Scientist: How does an antibody grip a surface where exposed hydrophobic side chains sit among charged ones, spread over loops and helices? That is the problem on this UPF0033 domain-containing protein from Alphaproteobacteria.

The target sequence is: MQKKIMNIINLSGEVCPMTFVKTRLAIEKINYGERIKVIFDSSEAEVNVPRSLKELNHKIIEINKLDQNNFYIIIEK

The starting Fv is: VH: QVQLQQSGPGLVKPSGTLSLTCAVSGASVAGRYMWSWVRQSPGRGLEWIGGIYPGDEKVYSPSLKSRVTMSVDQPKNQFSLHLTSVTAADTAVYYCARRRSGDEYWGQGTLVTVSS VL: DIQLTQSPSSLSVSVGDRVTITCRASQAVLNFLAWYQQKPGKAPKLLLYAADRLASGVPSRFSGSGSGTDFTLTISSLQPEDFATYYCQHYGLEFFFGGGTKVEIK

The two are predicted to dock like this:
Amino acid sequence: MQKKIMNIINLSGEVCPMTFVKTRLAIEKINYGERIKVIFDSSEAEVNVPRSLKELNHKIIEINKLDQNNFYIIIEK
Amino acid sequence: QVQLQQSGPGLVKPSGTLSLTCAVSGASVAGRYMWSWVRQSPGRGLEWIGGIYPGDEKVYSPSLKSRVTMSVDQPKNQFSLHLTSVTAADTAVYYCARRRSGDEYWGQGTLVTVSS
Amino acid sequence: DIQLTQSPSSLSVSVGDRVTITCRASQAVLNFLAWYQQKPGKAPKLLLYAADRLASGVPSRFSGSGSGTDFTLTISSLQPEDFATYYCQHYGLEFFFGGGTKVEIK
């Protein structure tokens, strides 16, 4: 069964640590097993956000580049 | 080369307002950075006062937020700190700083004394 | 609020010594931990961020480790310019500093 993405959050223009702080706040608003999609445009976030999600034991379903500067992460609580 | 130059009075009377300005050269204050104020005193050590994120989003230390405001002046390429209702406990060296991971710039520091 | 407890508060060492400083957070801070060096009359200088990443221009004799609540700064072979006070800092929504560790010449 394919799980629904509950929300899409655009964090383009944000800087560390606010990229992760806002990602974590978005995860707190969903239920266990639900998914969100978060968009970033920071090469620092591409390294730091996945590292931090793994430390919190959240599942990273998918990381994909949209273009040279933009990527998204699909996260399951 | 990015430089942060502080200015403002070094003596403030109790119940008055502490006002400091940080002039930025070599980078735009409107750039994609966090601009912050930190203070240091023998009794309290290093203490973060607050910061301004891109899009003029401001976050203040919970212990100071009722008395603190920060602002950006884009035409002058400056950012400022205002702390109201000061007491002797606010005597400290005040620093401005620009944060971006791995690459920080700090002002020279300003000793502000709160005294009659 | 998050409290950062540094140990030791001071130490006396010689040039060439391996120096280890610890920082313990009152709650988990993940990898959002920085280390600063400060010399008298100067602003703090960023050494490490993200627990273990060197800031620009910082010598490789400085290293960081740890995660969660327990973090360590190591100076592999102390140099004369490394006598200073070292602070850990958590940088989340709000920022908190440790109390500092003074590294003095023996």

Colleague: All structures and binding effects here are computed, not measured. Numbering runs sequentially along each chain.

Scientist: The first candidate is light L30R, in CDR-L1, where leucine rests on target Phe20 and Leu56. Is binding up, down or flat?

Colleague: Up, by prediction, so this becomes the working design. Arginine gives up Phe20 but lies along target Ser52, Glu55 and Leu56, and heavy Arg100 gains a salt bridge to target Asp41. A positive charge near Glu55 may help.

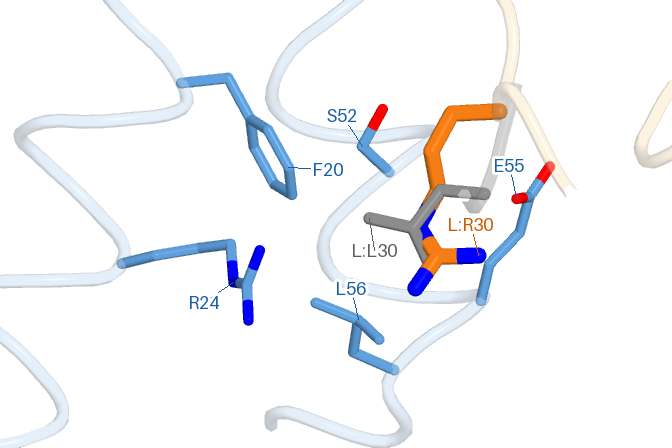
Light L30R near target Phe20, Glu55 and Leu56, with the old side chain gray, the new one orange and the target blue. In every panel, a dashed line is a polar contact in that particular model; the discussion ignores those that don't recur across predictions.

Scientist: Heavy Ser101, in CDR-H3, grazes target Ser42, Ser43 and Glu44. How does S101H affect affinity?

Colleague: Predicted affinity decreases. Histidine packs against Ser42, while heavy Arg32 trades its salt bridge to target Asp41 for one to Glu14. The ring may fit this polar stretch awkwardly.

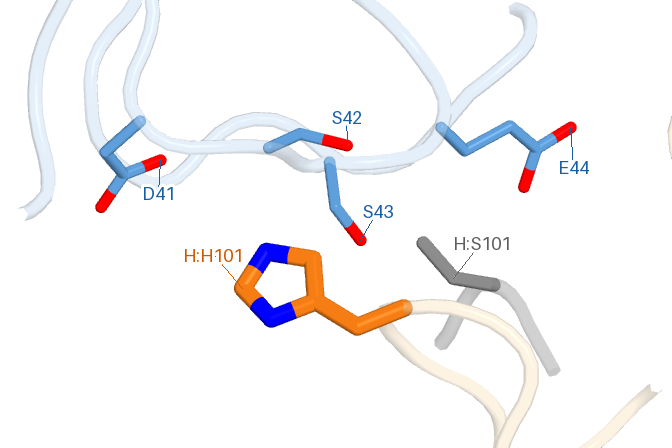
Heavy S101H beside target Ser42, Ser43 and Glu44.

Scientist: Heavy Arg32, in CDR-H1, touches target Gly13 and pairs with Asp41. Would I regret ordering R32W?

Colleague: Probably; predicted binding gets far worse. The variant has no reliable pose, so I can only suspect that tryptophan is too bulky for this loop.

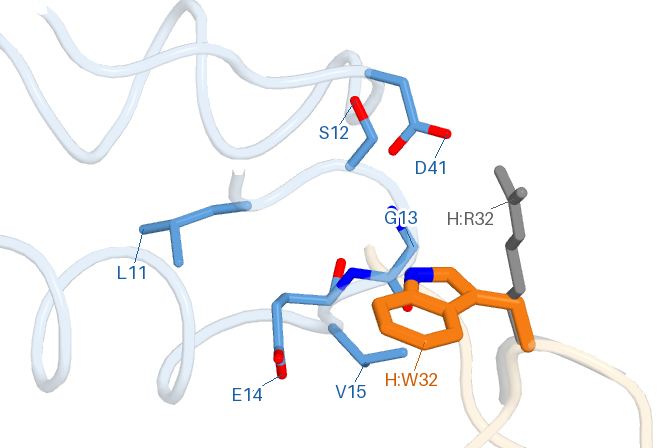
Heavy R32W, laid onto the earlier design's pose, near target Gly13 and Asp41.

Scientist: Light Tyr91, in CDR-L3, packs against target Glu44 and hydrogen-bonds to it. Does Y91V undermine the working design?

Colleague: Yes, severely, in the prediction. Valine only brushes target Cys16 and Pro17. It probably lacks both the reach and the hydroxyl to engage Glu44.

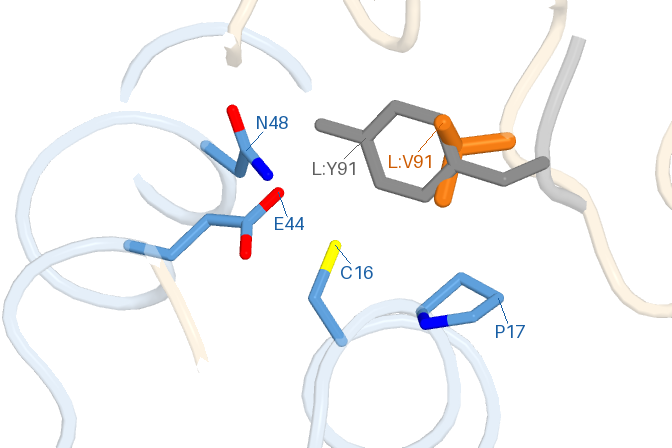
Light Y91V with target Cys16, Pro17 and Glu44.

Scientist: Light Asn31, in CDR-L1, touches target Arg51 and hydrogen-bonds to Glu55, and its backbone bonds to Asn48. Up, down or flat for N31G?

Colleague: Predicted binding goes up, and the change is kept. Of those contacts only the backbone bond survives, while heavy Ser101 now packs on target Glu44. The contacts hardly explain the gain; glycine may let the loop settle more comfortably.

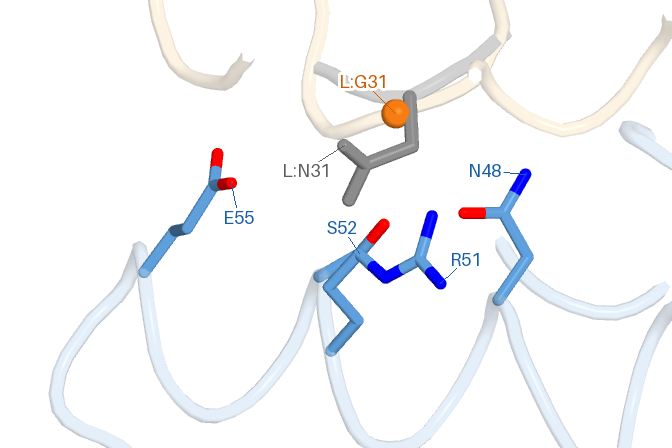
Light N31G beside target Asn48, Arg51 and Glu55.

Scientist: The backbone of light Ala50, in CDR-L2, hydrogen-bonds to target Arg51. What does A50K do to affinity?

Colleague: Computed affinity falls sharply, and no dependable pose emerges. A long, positive side chain plausibly crowds the helix and repels Arg51.

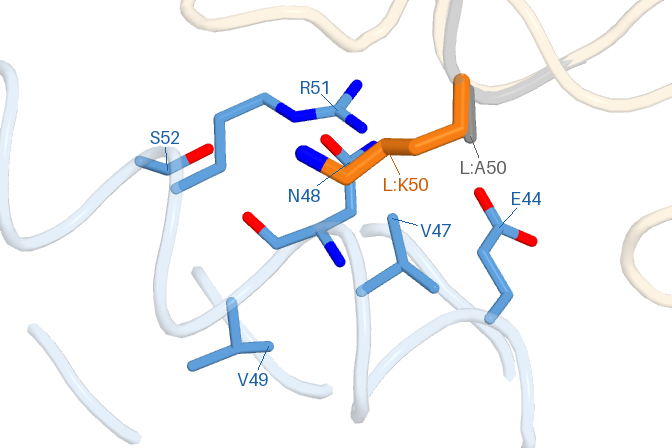
Light A50K, laid onto the earlier design's pose, near target Asn48 and Arg51.

Scientist: Light Phe32, in CDR-L1, sits against target Pro17, Phe20 and Asn48. Is F32Q an order I'd regret?

Colleague: Probably, as binding is predicted to be much weaker. Glutamine merely skims Pro17, Asn48 and Ser52, and light Gly31 loses its backbone bond. A flexible amide seems a poor substitute for a ring on this largely nonpolar patch.

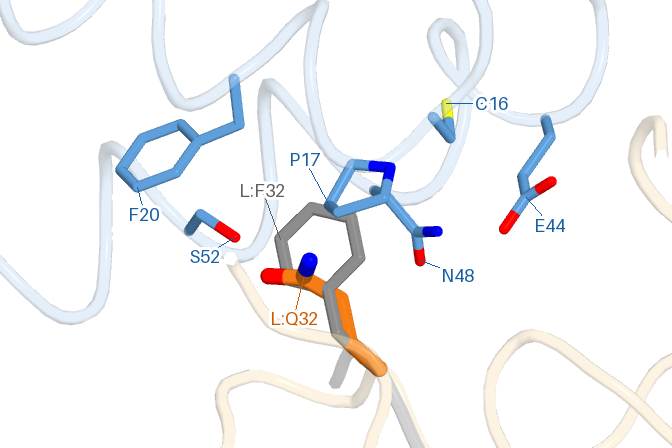
Light F32Q with target Pro17, Phe20, Asn48 and Ser52.

Scientist: Does light F32L undermine the hold on those same three residues?

Colleague: Yes, modelled binding weakens. Leucine keeps only target Asn48, and the light Gly31 bond goes again. Hydrophobicity alone appears insufficient without the ring's breadth.

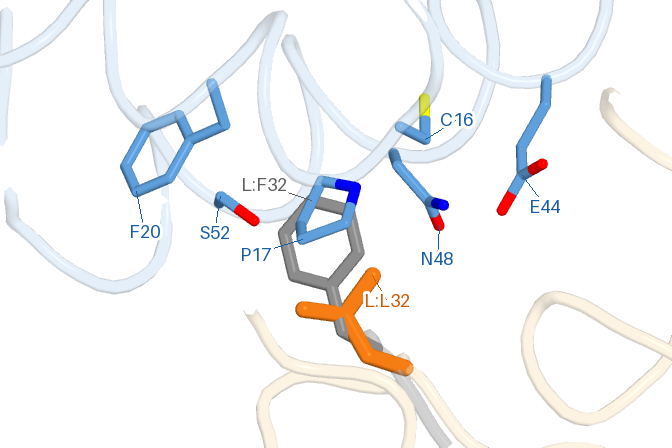
Light F32L with target Pro17, Phe20 and Asn48.

Scientist: Light Arg30 lies along target Ser52, Glu55 and Leu56. With R30L, restoring leucine, is binding up, down or flat?

Colleague: Up, in the prediction, making this the working design. Leucine keeps all three contacts and recovers target Phe20, while heavy Arg100 and Ser101 gain bonds to the target backbone at Glu14 and Glu44. Arginine was favored beside light Asn31 and leucine is favored beside Gly31, so the preference seems to depend on the neighbor.

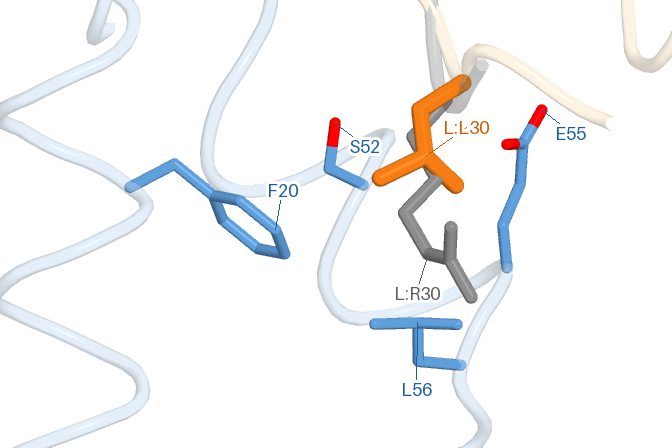
Light R30L with target Phe20, Ser52, Glu55 and Leu56.

Scientist: Heavy Glu57, in CDR-H2, forms a salt bridge with target Lys22. How would you evaluate E57P?

Colleague: Expected affinity decreases. Proline makes no lasting contact. Heavy Asp56 takes over Lys22 but comes close to the like-charged target Glu14, and heavy Tyr53 and Pro54 leave target Pro17 and Val15, respectively. Proline probably reshapes the loop.

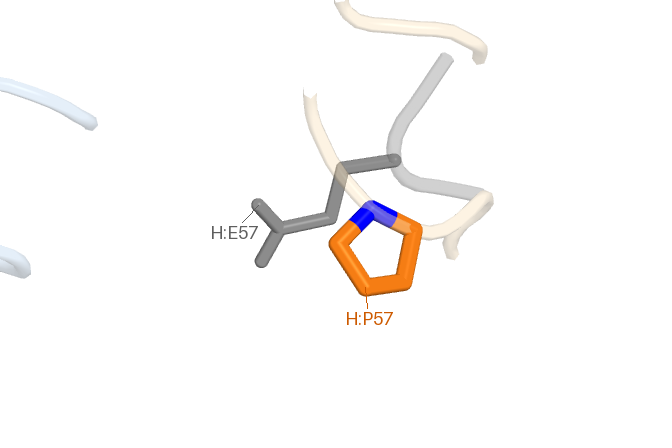
Heavy E57P, with the old binder laid onto the new pose and no target residue close enough to draw.

Scientist: Heavy Arg32 now packs on target Gly13 and bonds to its backbone. Would I regret R32F?

Colleague: Not really; predicted binding is about the same, and arginine stays. Phenylalanine keeps the packing without the bond. The charge seems dispensable in this design, which is consistent with size being tryptophan's problem earlier.

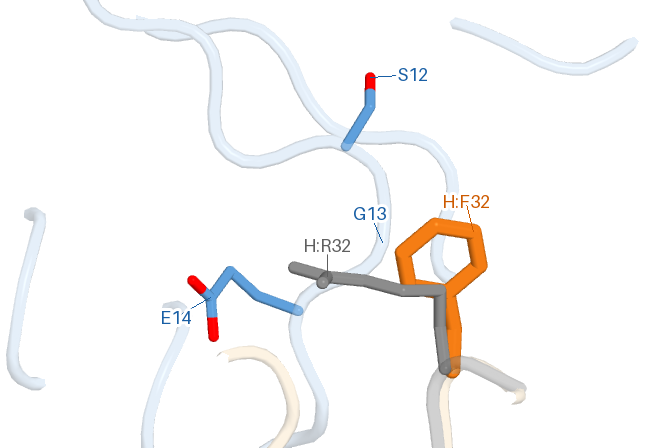
Heavy R32F beside target Ser12, Gly13 and Glu14.

Scientist: Heavy Arg99, in CDR-H3, makes only glancing contact with target Val15. Does R99N undermine anything?

Colleague: Yes, predicted binding drops steeply. Asparagine has no steady contact, and neighboring heavy Arg100 loses its hold on target Glu14, Val15 and Asp41. I infer that Arg99 helps position the loop.

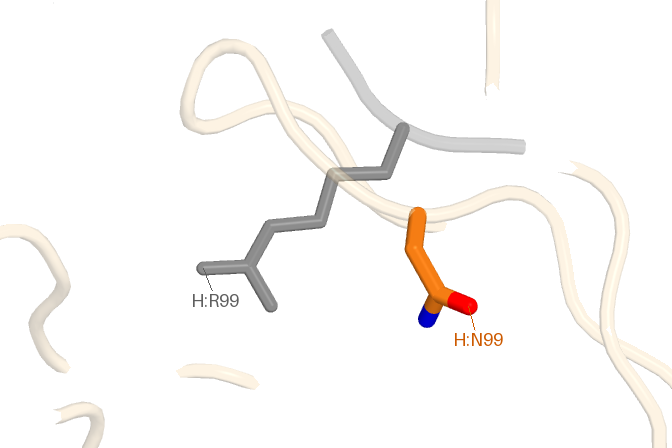
Heavy R99N, with no target residue close enough to draw.

Scientist: Light Tyr91 still packs on and bonds to target Glu44. Up, down or flat for Y91W?

Colleague: Far down, by prediction. Tryptophan rests on target Pro17 instead, and heavy Arg100 loses those same three contacts. Both valine and tryptophan abandon Glu44, suggesting that tyrosine's shape and hydroxyl matter.

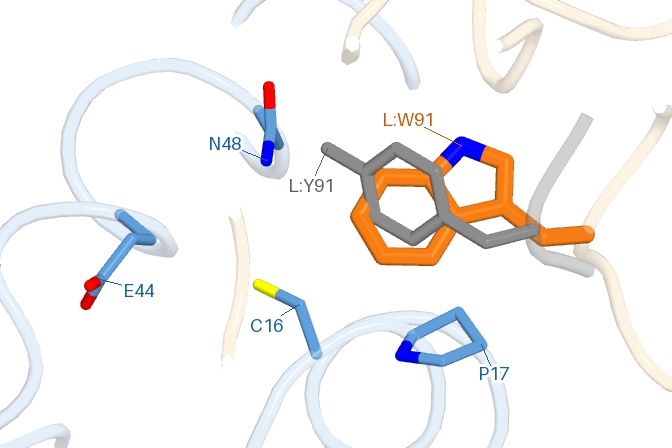
Light Y91W with target Pro17 and Glu44.

Scientist: Light Tyr49, a framework residue, also packs against target Glu44. What is the effect of Y49K on affinity?

Colleague: Modelled affinity decreases greatly. Lysine still touches Glu44 but forms no salt bridge, and heavy Arg100 and Ser101 lose their bonds to the target backbone. The ring may brace CDR-H3 in a way that an opposite charge cannot.

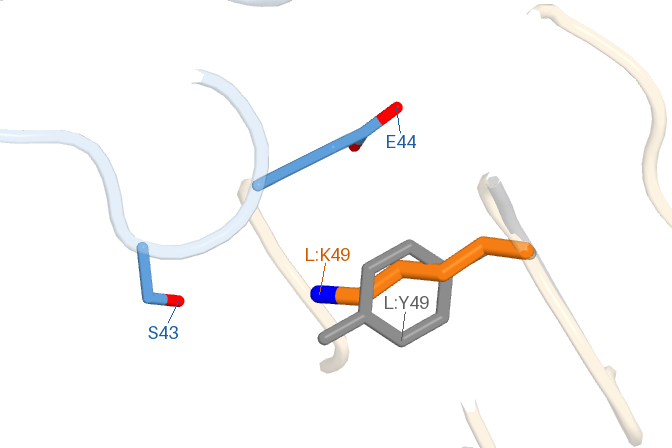
Light Y49K beside target Ser43 and Glu44.

Scientist: Heavy Ser101 hydrogen-bonds to target Ser42 and the Glu44 backbone. Would I regret S101N?

Colleague: Not really; predicted binding is essentially unchanged, so serine stays. Asparagine keeps those bonds and adds others to target Ser43, without evident benefit. Compact polar residues seem to fit here better than histidine's ring.

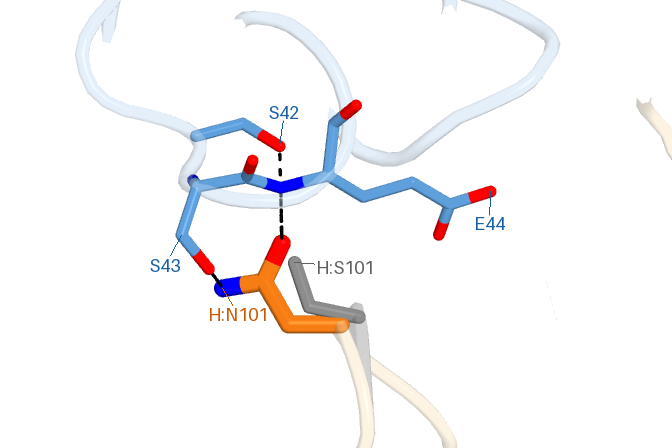
Heavy S101N with target Ser42, Ser43 and Glu44.

Scientist: Light Phe32 still covers target Pro17, Phe20 and Asn48. With leucine back at light position 30, does F32L undermine the working design?

Colleague: Yes, heavily, according to the prediction. Again only Asn48 remains, and heavy Arg100 and Ser101 lose their bonds to the target backbone. The ring seems necessary in either setting.

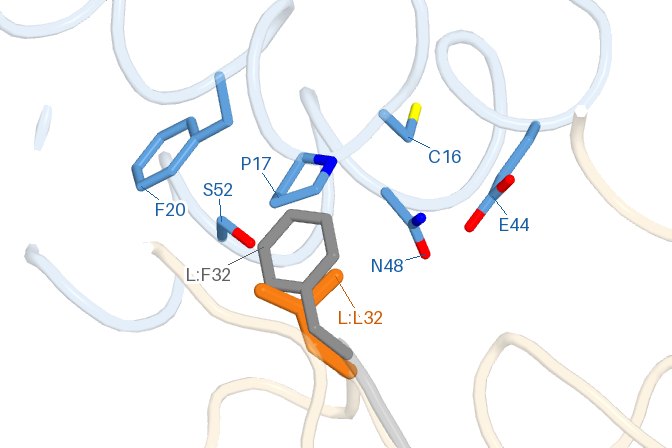
Light F32L in the Leu30 design, with target Pro17, Phe20 and Asn48.

Scientist: Which design is best overall?

Colleague: The one obtained with R30L. Because that reverses L30R, it differs from the start only by light N31G, yet it is predicted to bind far better, with a confidently modelled interface.

Its sequence is: VH: QVQLQQSGPGLVKPSGTLSLTCAVSGASVAGRYMWSWVRQSPGRGLEWIGGIYPGDEKVYSPSLKSRVTMSVDQPKNQFSLHLTSVTAADTAVYYCARRRSGDEYWGQGTLVTVSS VL: DIQLTQSPSSLSVSVGDRVTITCRASQAVLGFLAWYQQKPGKAPKLLLYAADRLASGVPSRFSGSGSGTDFTLTISSLQPEDFATYYCQHYGLEFFFGGGTKVEIK

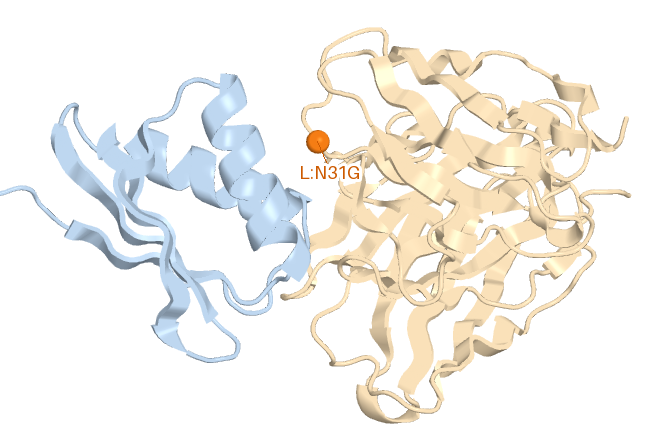
The final complex, with the target pale blue, the binder pale orange and the position that differs from the start as orange spheres.

Scientist: So what does this target want from a binder?

Colleague: The predictions favor an aromatic ring at light Phe32 over target Pro17 and Phe20, and tyrosines at light positions 49 and 91 against target Glu44. Along the helix bearing target Asn48 and Arg51, they favor small light Gly31 and Ala50, bonding through their backbones, with light Leu30 covering target Phe20 and Leu56.

In the heavy chain, they favor Glu57 opposite target Lys22, serine or asparagine at position 101, and Arg99, which apparently supports Arg100 against target Glu14, Val15 and Asp41. Heavy position 32 accepts arginine or phenylalanine.

They disfavor replacing those three light-chain rings, lysine at light position 50, and tryptophan, proline or histidine at heavy positions 32, 57 and 101, respectively. Extra hydrogen bonds alone bring no assured gain, and a residue that scarcely meets the target may still hold its neighbors in place.